# Designing an antibody Fv against barstar

The target is barstar (barnase inhibitor) from Kandleria: MDIYIDFRFIENKDAFFDTINDLLVCDVNDLEAFYHLLLHVKNMNIIFLYSSNMIFDDMFIKQIKKADRKNKKLRIIIEETERCY

The starting heavy chain (HC) and light chain (LC), each numbered sequentially, are: VH: QVQLVQSGAEVKKPGASVKVSCKASGYGSTNFAISWVRQAPGQGIEWMGWILSYNGETNYAQKVQGRVTMTTDRSTSTAYMDLRSLRSDDTAVYYCARPRYLARIGGNAYFVMDVWGQGTTVTVSS VL: DVVMTQSPLSLPVTLGQPASISCRSSQSLVNLLGVTQLNWFQQRPGQSPRRLIYKVSNRDSGVPDRFSGSGSGTDFTLKISRVEAEDVGFYYCMQYLLNTHTFGGGTKVEIK

A model of the two together, with the target as the first chain:
Amino acid sequence: MDIYIDFRFIENKDAFFDTINDLLVCDVNDLEAFYHLLLHVKNMNIIFLYSSNMIFDDMFIKQIKKADRKNKKLRIIIEETERCY
Amino acid sequence: QVQLVQSGAEVKKPGASVKVSCKASGYGSTNFAISWVRQAPGQGIEWMGWILSYNGETNYAQKVQGRVTMTTDRSTSTAYMDLRSLRSDDTAVYYCARPRYLARIGGNAYFVMDVWGQGTTVTVSS
Amino acid sequence: DVVMTQSPLSLPVTLGQPASISCRSSQSLVNLLGVTQLNWFQQRPGQSPRRLIYKVSNRDSGVPDRFSGSGSGTDFTLKISRVEAEDVGFYYCMQYLLNTHTFGGGTKVEIK
């Protein structure tokens, strides 16, 4: 199942976590909580679009890639532009 | 903080058109989305459509398909709703609302509405 | 198309008494992630609508705890545990599962 999150519409960290909390059954407010959420999701591909608009630093990228490696039921893809599906 | 300010009240005759504007302020980005709804006197809320500024993508409610055009001007952060061939049953308060774009799942875009304009009264009478 | 049906259409309530509003959808509002995408809006007389409840049961910021939402799948309920004078107005359920937004017909809450 593919979920596309478009960073052109995400203005700050709070807006990102509000998006996650509105989209998923969760209540996360920081990167550590988000990382633990990602460890438990199932059968999910998360595609982050327009990566040049990302409001997070290298630690965020490192943590989400770590979750991708640890959770075999999750795949995270980071792209500069939207792909056709 | 995001605010939506709409254009003033309009009085129109049947067969005319109306163009309502919705200016957004407090956005951190030139990429935005706007939904339009209306409420006839004493009636419930009717969704008319939405527009995404970044590519001009629209989705119109079937009841107004063919009579409505939604546009944006990213340089002024303004959305427009143009309704043509007005009828007396188009008399309503028209609201713009900021849908926060959540995600795309499959082919469907997912939004929530969290900020509303003050409303624009459009009266269509002979 | 998703049809949203509210009942009752009019709900006269005595101050301090509970109120209950029902909303039914023509199809499940559960998305592929297991999230039920049903919101409740309040519209006070002469004002724009405001979101009260999102995802069935989550109160929006600044919403009093006398408001609660419940339900699953196709059947949803908004409750006001003790109606206050400021609760007068219209209440709408809304679905946002598909590329469209569909509102229920609305319920007028008034003090009798």

All structures and binding outcomes here are computed predictions, and none comes from an experiment.

## CDR-H3 and the neighboring loops

Mutant 1 changes HC tyrosine 27 to glutamate, leucine 102 to threonine, alanine 103 to valine and glycine 107 to serine. Predicted binding is reduced, so the starting design remains the incumbent, the best so far. Originally, HC Leu102 rests against target Thr19 and Asp22, and HC Ala103 against target Leu23. Beta-branched side chains may fit this helix poorly, but the mutant has no reliable pose to confirm it.

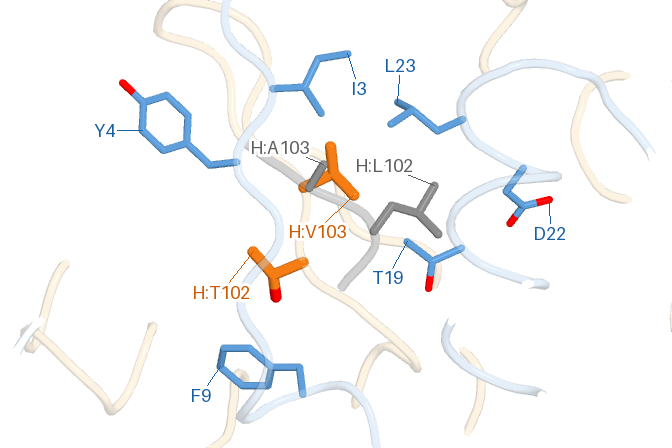
HC leucine 102 to threonine and alanine 103 to valine near target Thr19, Asp22 and Leu23, with old side chains gray, new ones orange and target residues blue. These views use one predicted model apiece and draw its polar contacts as dashes; a bond that most other predictions lack is treated as absent in the text.

Mutant 2 changes HC arginine 100 to histidine and arginine 104 to phenylalanine. It is predicted to bind worse and is dropped. In the incumbent, HC Arg100 forms a salt bridge with target Asp22, and HC Arg104 pairs its backbone with target Tyr4. Mostly neutral histidine would be a poor salt-bridge partner, though this mutant cannot be placed with confidence either.

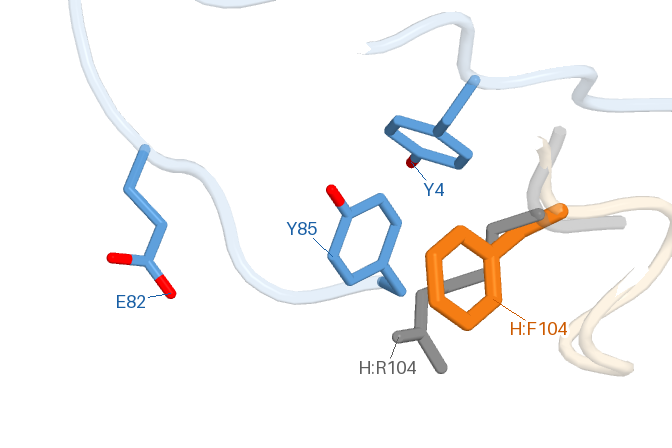
HC arginine 104 to phenylalanine near target Tyr4, Glu82 and Tyr85.

Mutant 3 changes HC tyrosine 54 to valine and LC valine 35 to alanine. Predicted binding is improved, and both are kept. The smaller residues retain their partners: target Arg8 and Phe9 for HC Val54, and target Leu24 for LC Ala35. Less bulk may let the loops settle closer, since HC Tyr110 now meets target Leu23 and LC Asn31 hydrogen-bonds to that leucine's backbone.

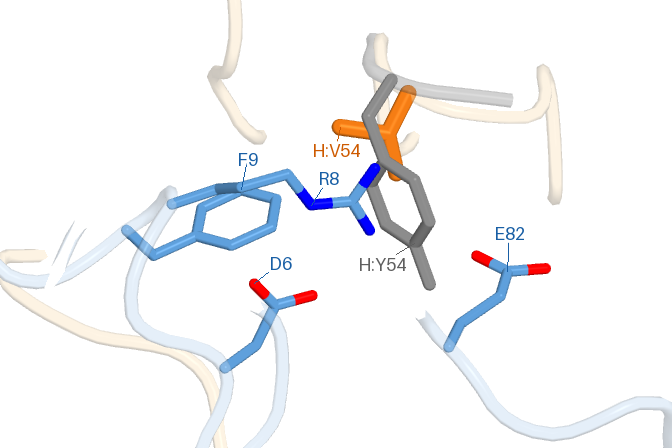
HC tyrosine 54 to valine near target Arg8 and Phe9.

Mutant 4 changes HC asparagine 31 to serine, arginine 104 to phenylalanine and valine 112 to asparagine, plus LC leucine 32 to proline. The set is computed to be favorable and becomes the incumbent. HC Ser31 turns a packing contact with target Arg8 into a hydrogen bond, and HC Asn112 bonds to target Asp22, which valine hardly reached. HC Phe104 keeps the backbone bond and also leans on target Tyr4, while LC Pro32 stays against target Met1. Giving charged groups polar partners plausibly helps, but no replacement is isolated.

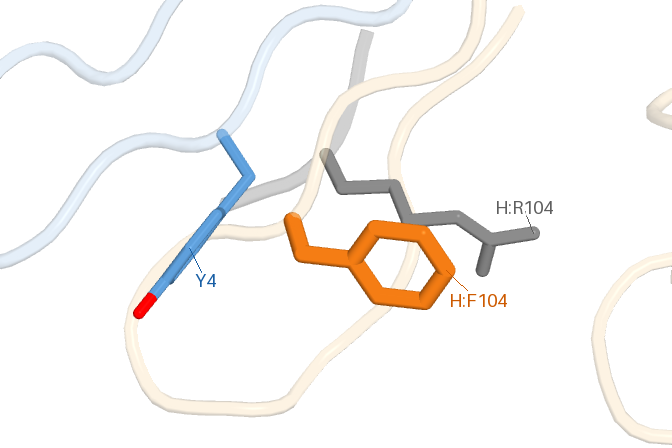
HC arginine 104 to phenylalanine beside target Tyr4.

Mutant 5 returns HC phenylalanine 104 to arginine and changes HC asparagine 108 to glutamine. This brings a predicted gain, and both carry forward. HC Arg104 retains the backbone bond but packs against target Tyr85, while position 108 has no lasting contact either way. The benefit may be indirect: HC Tyr101 moves onto target Phe9, and HC Leu102 takes its place against target Thr19 and Asp22.

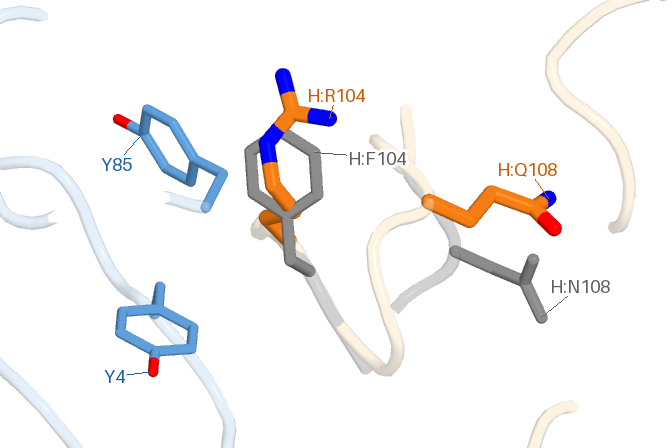
HC phenylalanine 104 to arginine and asparagine 108 to glutamine, with target Tyr4 and Tyr85.

## CDR-L1 and the heavy-chain loops

Mutant 6 changes HC glycine 28 to threonine and LC asparagine 31 to isoleucine. Predicted binding is greatly reduced, and the incumbent stands. HC Thr28 gains a hydrogen bond to target Glu11, but LC Ile31 merely rests on target Leu23. Its hydrocarbon side chain cannot bond to the backbone as asparagine does, which may explain the loss.

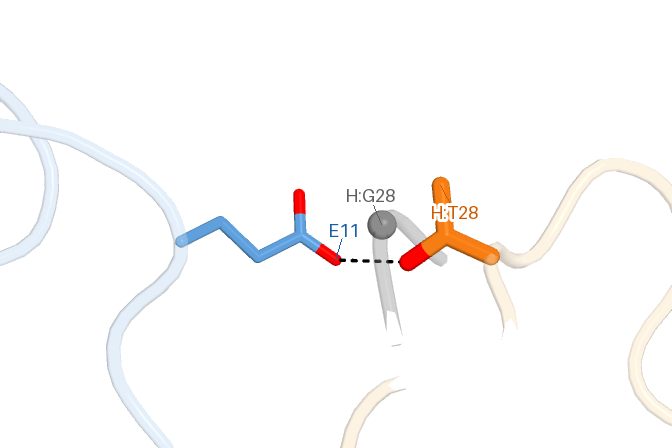
HC glycine 28 to threonine near target Glu11.

Mutant 7 changes HC valine 54 to tryptophan and tyrosine 101 to glutamate. It is predicted to bind far worse and is discarded. Both original residues touch target Phe9. No trustworthy pose emerges, but tryptophan could crowd this patch, and glutamate offers a charge where an aromatic ring had packed.

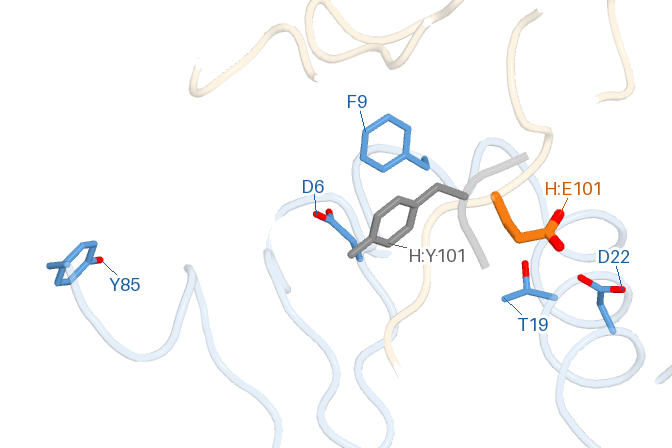
HC tyrosine 101 to glutamate near target Asp6, Phe9 and Asp22.

Mutant 8 changes HC arginine 98 to glutamate and LC proline 32 to methionine. A large predicted loss rules it out. LC Met32 still touches target Met1, but the pose shifts, and HC Val54 and Tyr101 both leave target Phe9. HC Arg98 only grazes target Glu11, yet reversing its charge could cause repulsion without close contact.

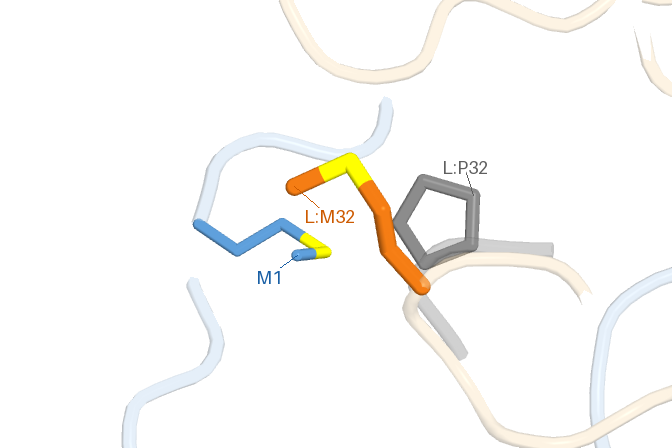
LC proline 32 to methionine beside target Met1.

Mutant 9 changes HC arginine 100 to tryptophan, arginine 104 to lysine and glycine 106 to methionine, plus LC glycine 34 to alanine. The combination is computed to be strongly unfavorable and is dropped. HC Trp100 reaches target Phe9 and Ala15 but forfeits arginine's salt bridge, by now with target Asp18. HC Met106 meets target Met1, while HC Lys104 loses the backbone bond to target Tyr4. The added packing apparently cannot compensate for the lost polar contacts.

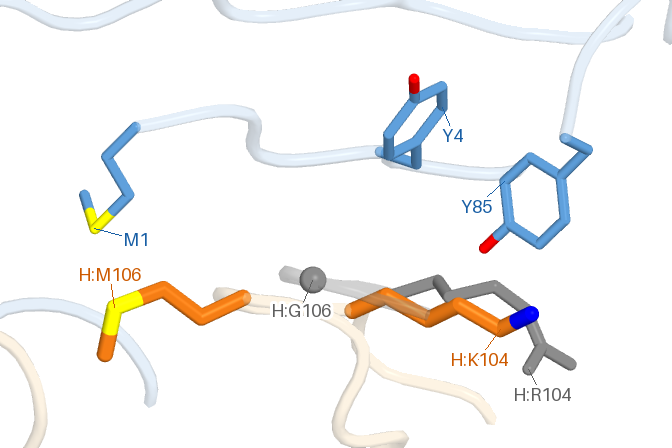
HC arginine 104 to lysine and glycine 106 to methionine near target Met1, Tyr4 and Tyr85.

Mutant 10 changes HC glycine 28 to glutamine and alanine 103 to serine, plus LC asparagine 31 to phenylalanine and leucine 33 to isoleucine. Predicted binding falls sharply, and none is kept. In the incumbent, LC Leu33 covers a hydrophobic patch of target Met1, Ile3, Leu23 and Leu24, which HC Ala103 also touches. Disturbing that fit and removing the LC Asn31 hydrogen bond are possible causes, though the pose is too uncertain to tell.

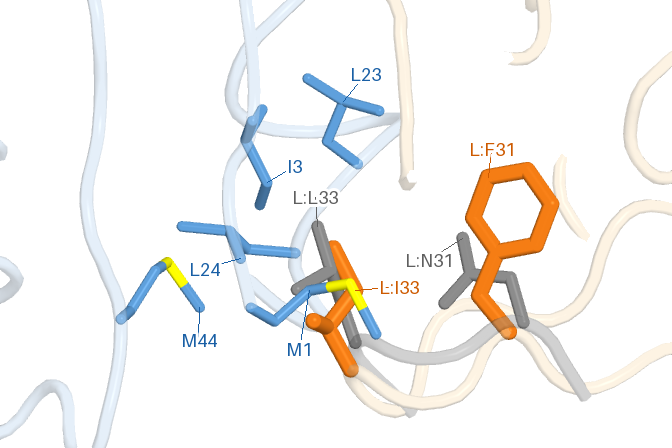
LC leucine 33 to isoleucine and asparagine 31 to phenylalanine near target Met1, Ile3, Leu23 and Leu24.

## CDR-H1 and the interface rim

Mutant 11 changes HC threonine 30 to asparagine and proline 99 to methionine. It is predicted to bind better and becomes the incumbent. Neither position holds a target contact before or after, and HC Arg100 even loses its salt bridge to target Asp18. The contacts do not explain this gain.

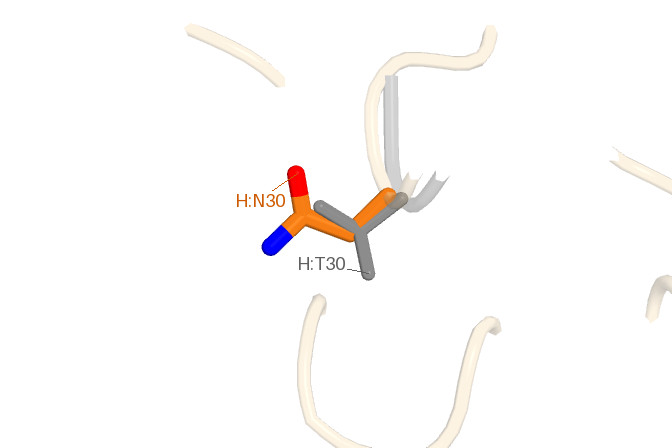
HC threonine 30 to asparagine, with no target residue near enough to draw.

Mutant 12 changes HC glycine 28 to threonine and LC asparagine 99 to threonine. Predicted binding is essentially unchanged, so the incumbent stays. Neither threonine steadily engages the target. Tolerance of HC Thr28 here suggests that LC Ile31 is the liability in mutant 6.

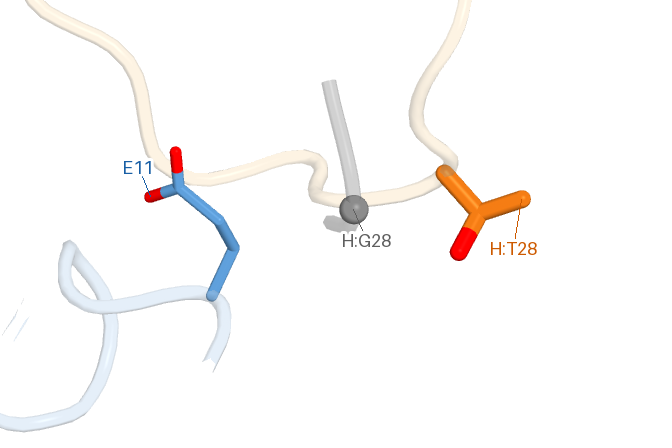
HC glycine 28 to threonine, shown with target Glu11.

Mutant 13 changes HC serine 31 to aspartate and arginine 104 to phenylalanine. The pair is computed to be about neutral and is not adopted. HC Asp31 touches target Arg8 but lacks serine's contact with target Phe9. HC Phe104 again preserves the backbone bond to target Tyr4, which may matter more than the choice between these side chains.

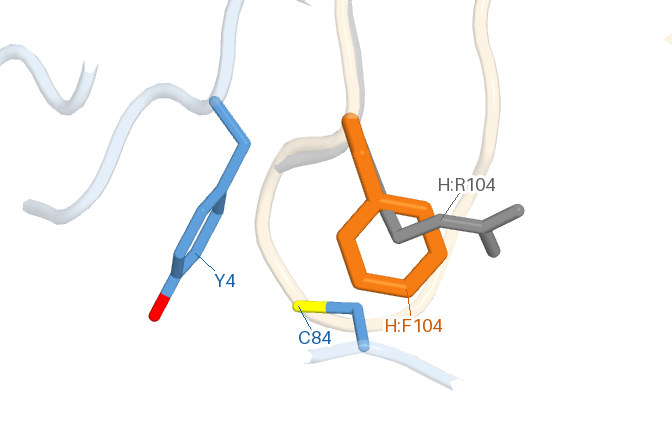
HC arginine 104 to phenylalanine near target Tyr4 and Cys84.

## Around target Phe9 and the Asp22 helix

Mutant 14 changes HC valine 54 to isoleucine and LC asparagine 31 to aspartate. The predicted loss is large, and neither is kept. HC Ile54 preserves the contacts with target Arg8 and Phe9. LC Asp31, however, loses the bond to target Leu23, and LC Pro32 and Ala35 leave target Met1 and Leu24. Aspartate resembles asparagine in shape but cannot donate a side-chain hydrogen bond, a likely source of the loss.

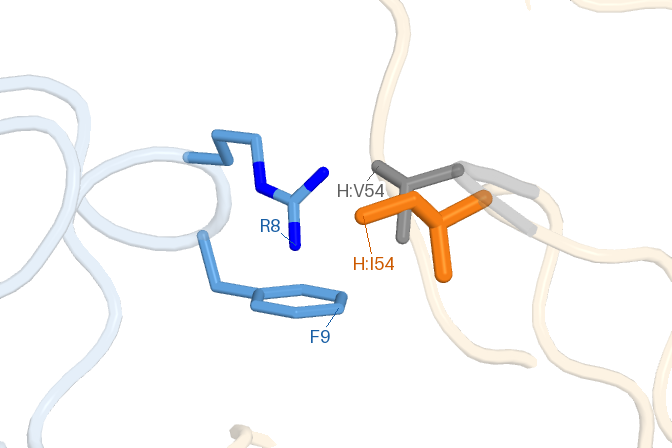
HC valine 54 to isoleucine beside target Arg8 and Phe9.

Mutant 15 changes HC leucine 102 to arginine and alanine 103 to glycine, plus LC leucine 33 to valine and glycine 34 to isoleucine. It is predicted to bind much worse and is set aside. HC Arg102 gains a salt bridge to target Asp22, and LC Val33 a backbone bond to target Val25. Yet HC Gly103 and LC Val33 both lose target Leu23, as does LC Asn31. Uncovering the hydrophobic patch may outweigh the new bonds.

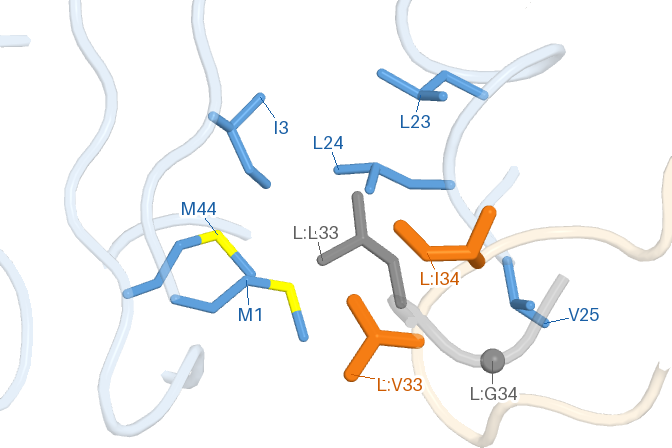
LC leucine 33 to valine and glycine 34 to isoleucine near target Met1, Leu23, Leu24 and Val25.

Mutant 16 changes HC glycine 28 to phenylalanine and LC tyrosine 54 to asparagine. Predicted binding holds about level, leaving the incumbent in place. HC Phe28 finds no steady partner, LC Asn54 gives up most of tyrosine's contact with target Asp22, and LC Lys55 loses its bond to target Cys26. These contacts may be dispensable, or offset by a new hydrogen bond from HC Arg100 to target Thr19.

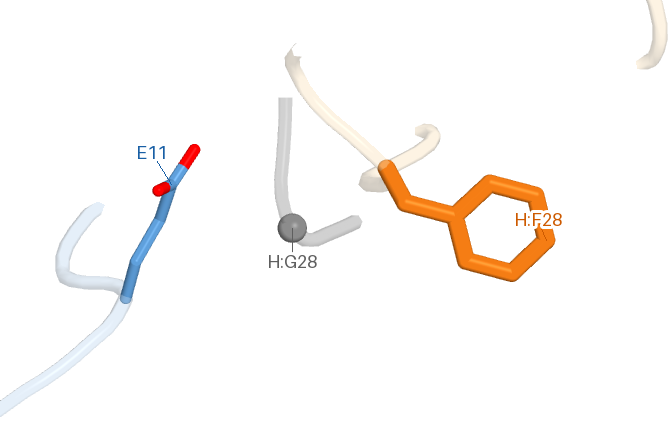
HC glycine 28 to phenylalanine near target Glu11.

Mutant 17 changes HC tyrosine 101 to asparagine and LC alanine 35 to glycine. The pair is computed to be highly unfavorable and is discarded. HC Asn101 abandons target Asp6 and Phe9 to bond with target Thr19, while HC Leu102 leaves target Thr19 and Asp22 for Phe9. LC Gly35 trades packing against target Leu24 for a backbone bond to target Leu23. Again, new hydrogen bonds seem a poor exchange for established packing.

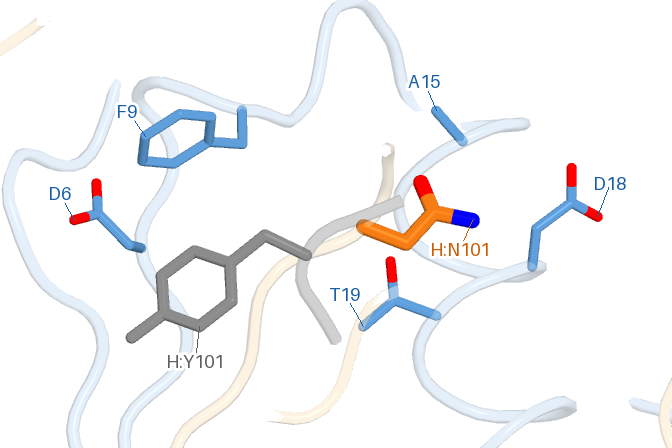
HC tyrosine 101 to asparagine near target Asp6, Phe9 and Thr19.

## The whole interface

The best design is mutant 11, which builds on mutants 3, 4 and 5. It has a confidently modelled interface and is predicted to bind far better than the start.

Its sequence is: VH: QVQLVQSGAEVKKPGASVKVSCKASGYGSNSFAISWVRQAPGQGIEWMGWILSVNGETNYAQKVQGRVTMTTDRSTSTAYMDLRSLRSDDTAVYYCARMRYLARIGGQAYFNMDVWGQGTTVTVSS VL: DVVMTQSPLSLPVTLGQPASISCRSSQSLVNPLGATQLNWFQQRPGQSPRRLIYKVSNRDSGVPDRFSGSGSGTDFTLKISRVEAEDVGFYYCMQYLLNTHTFGGGTKVEIK

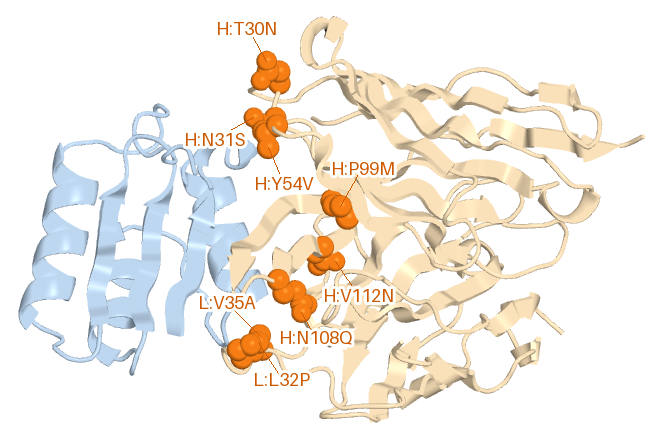
The final complex, with the target pale blue, the binder pale orange and side chains that differ from the start as orange spheres.

The predictions favor covering two nonpolar areas of this target. Around target Phe9, they favor aromatic HC Tyr101 and compact HC Val54. Across target Met1, Ile3, Leu23 and Leu24, they favor hydrophobic LC Leu33, HC Leu102 and HC Ile105, flanked by small HC Ala103 and LC Ala35.

The favored polar contacts run largely to the target's backbone: from the LC Asn31 amide to Leu23, from LC Lys55 to Asn21 and Leu24, and from the main chain of HC position 104, as arginine or phenylalanine, to Tyr4. HC Asn112 adds a polar partner for target Asp22.

Because every mutant combines replacements, preferences at single positions remain inferences. With that caution, the predictions favor leaving LC Asn31 and HC Tyr101 intact, and avoiding a negative charge at HC position 98, reshaped side chains on the hydrophobic patch, and new polar bonds that cost existing packing.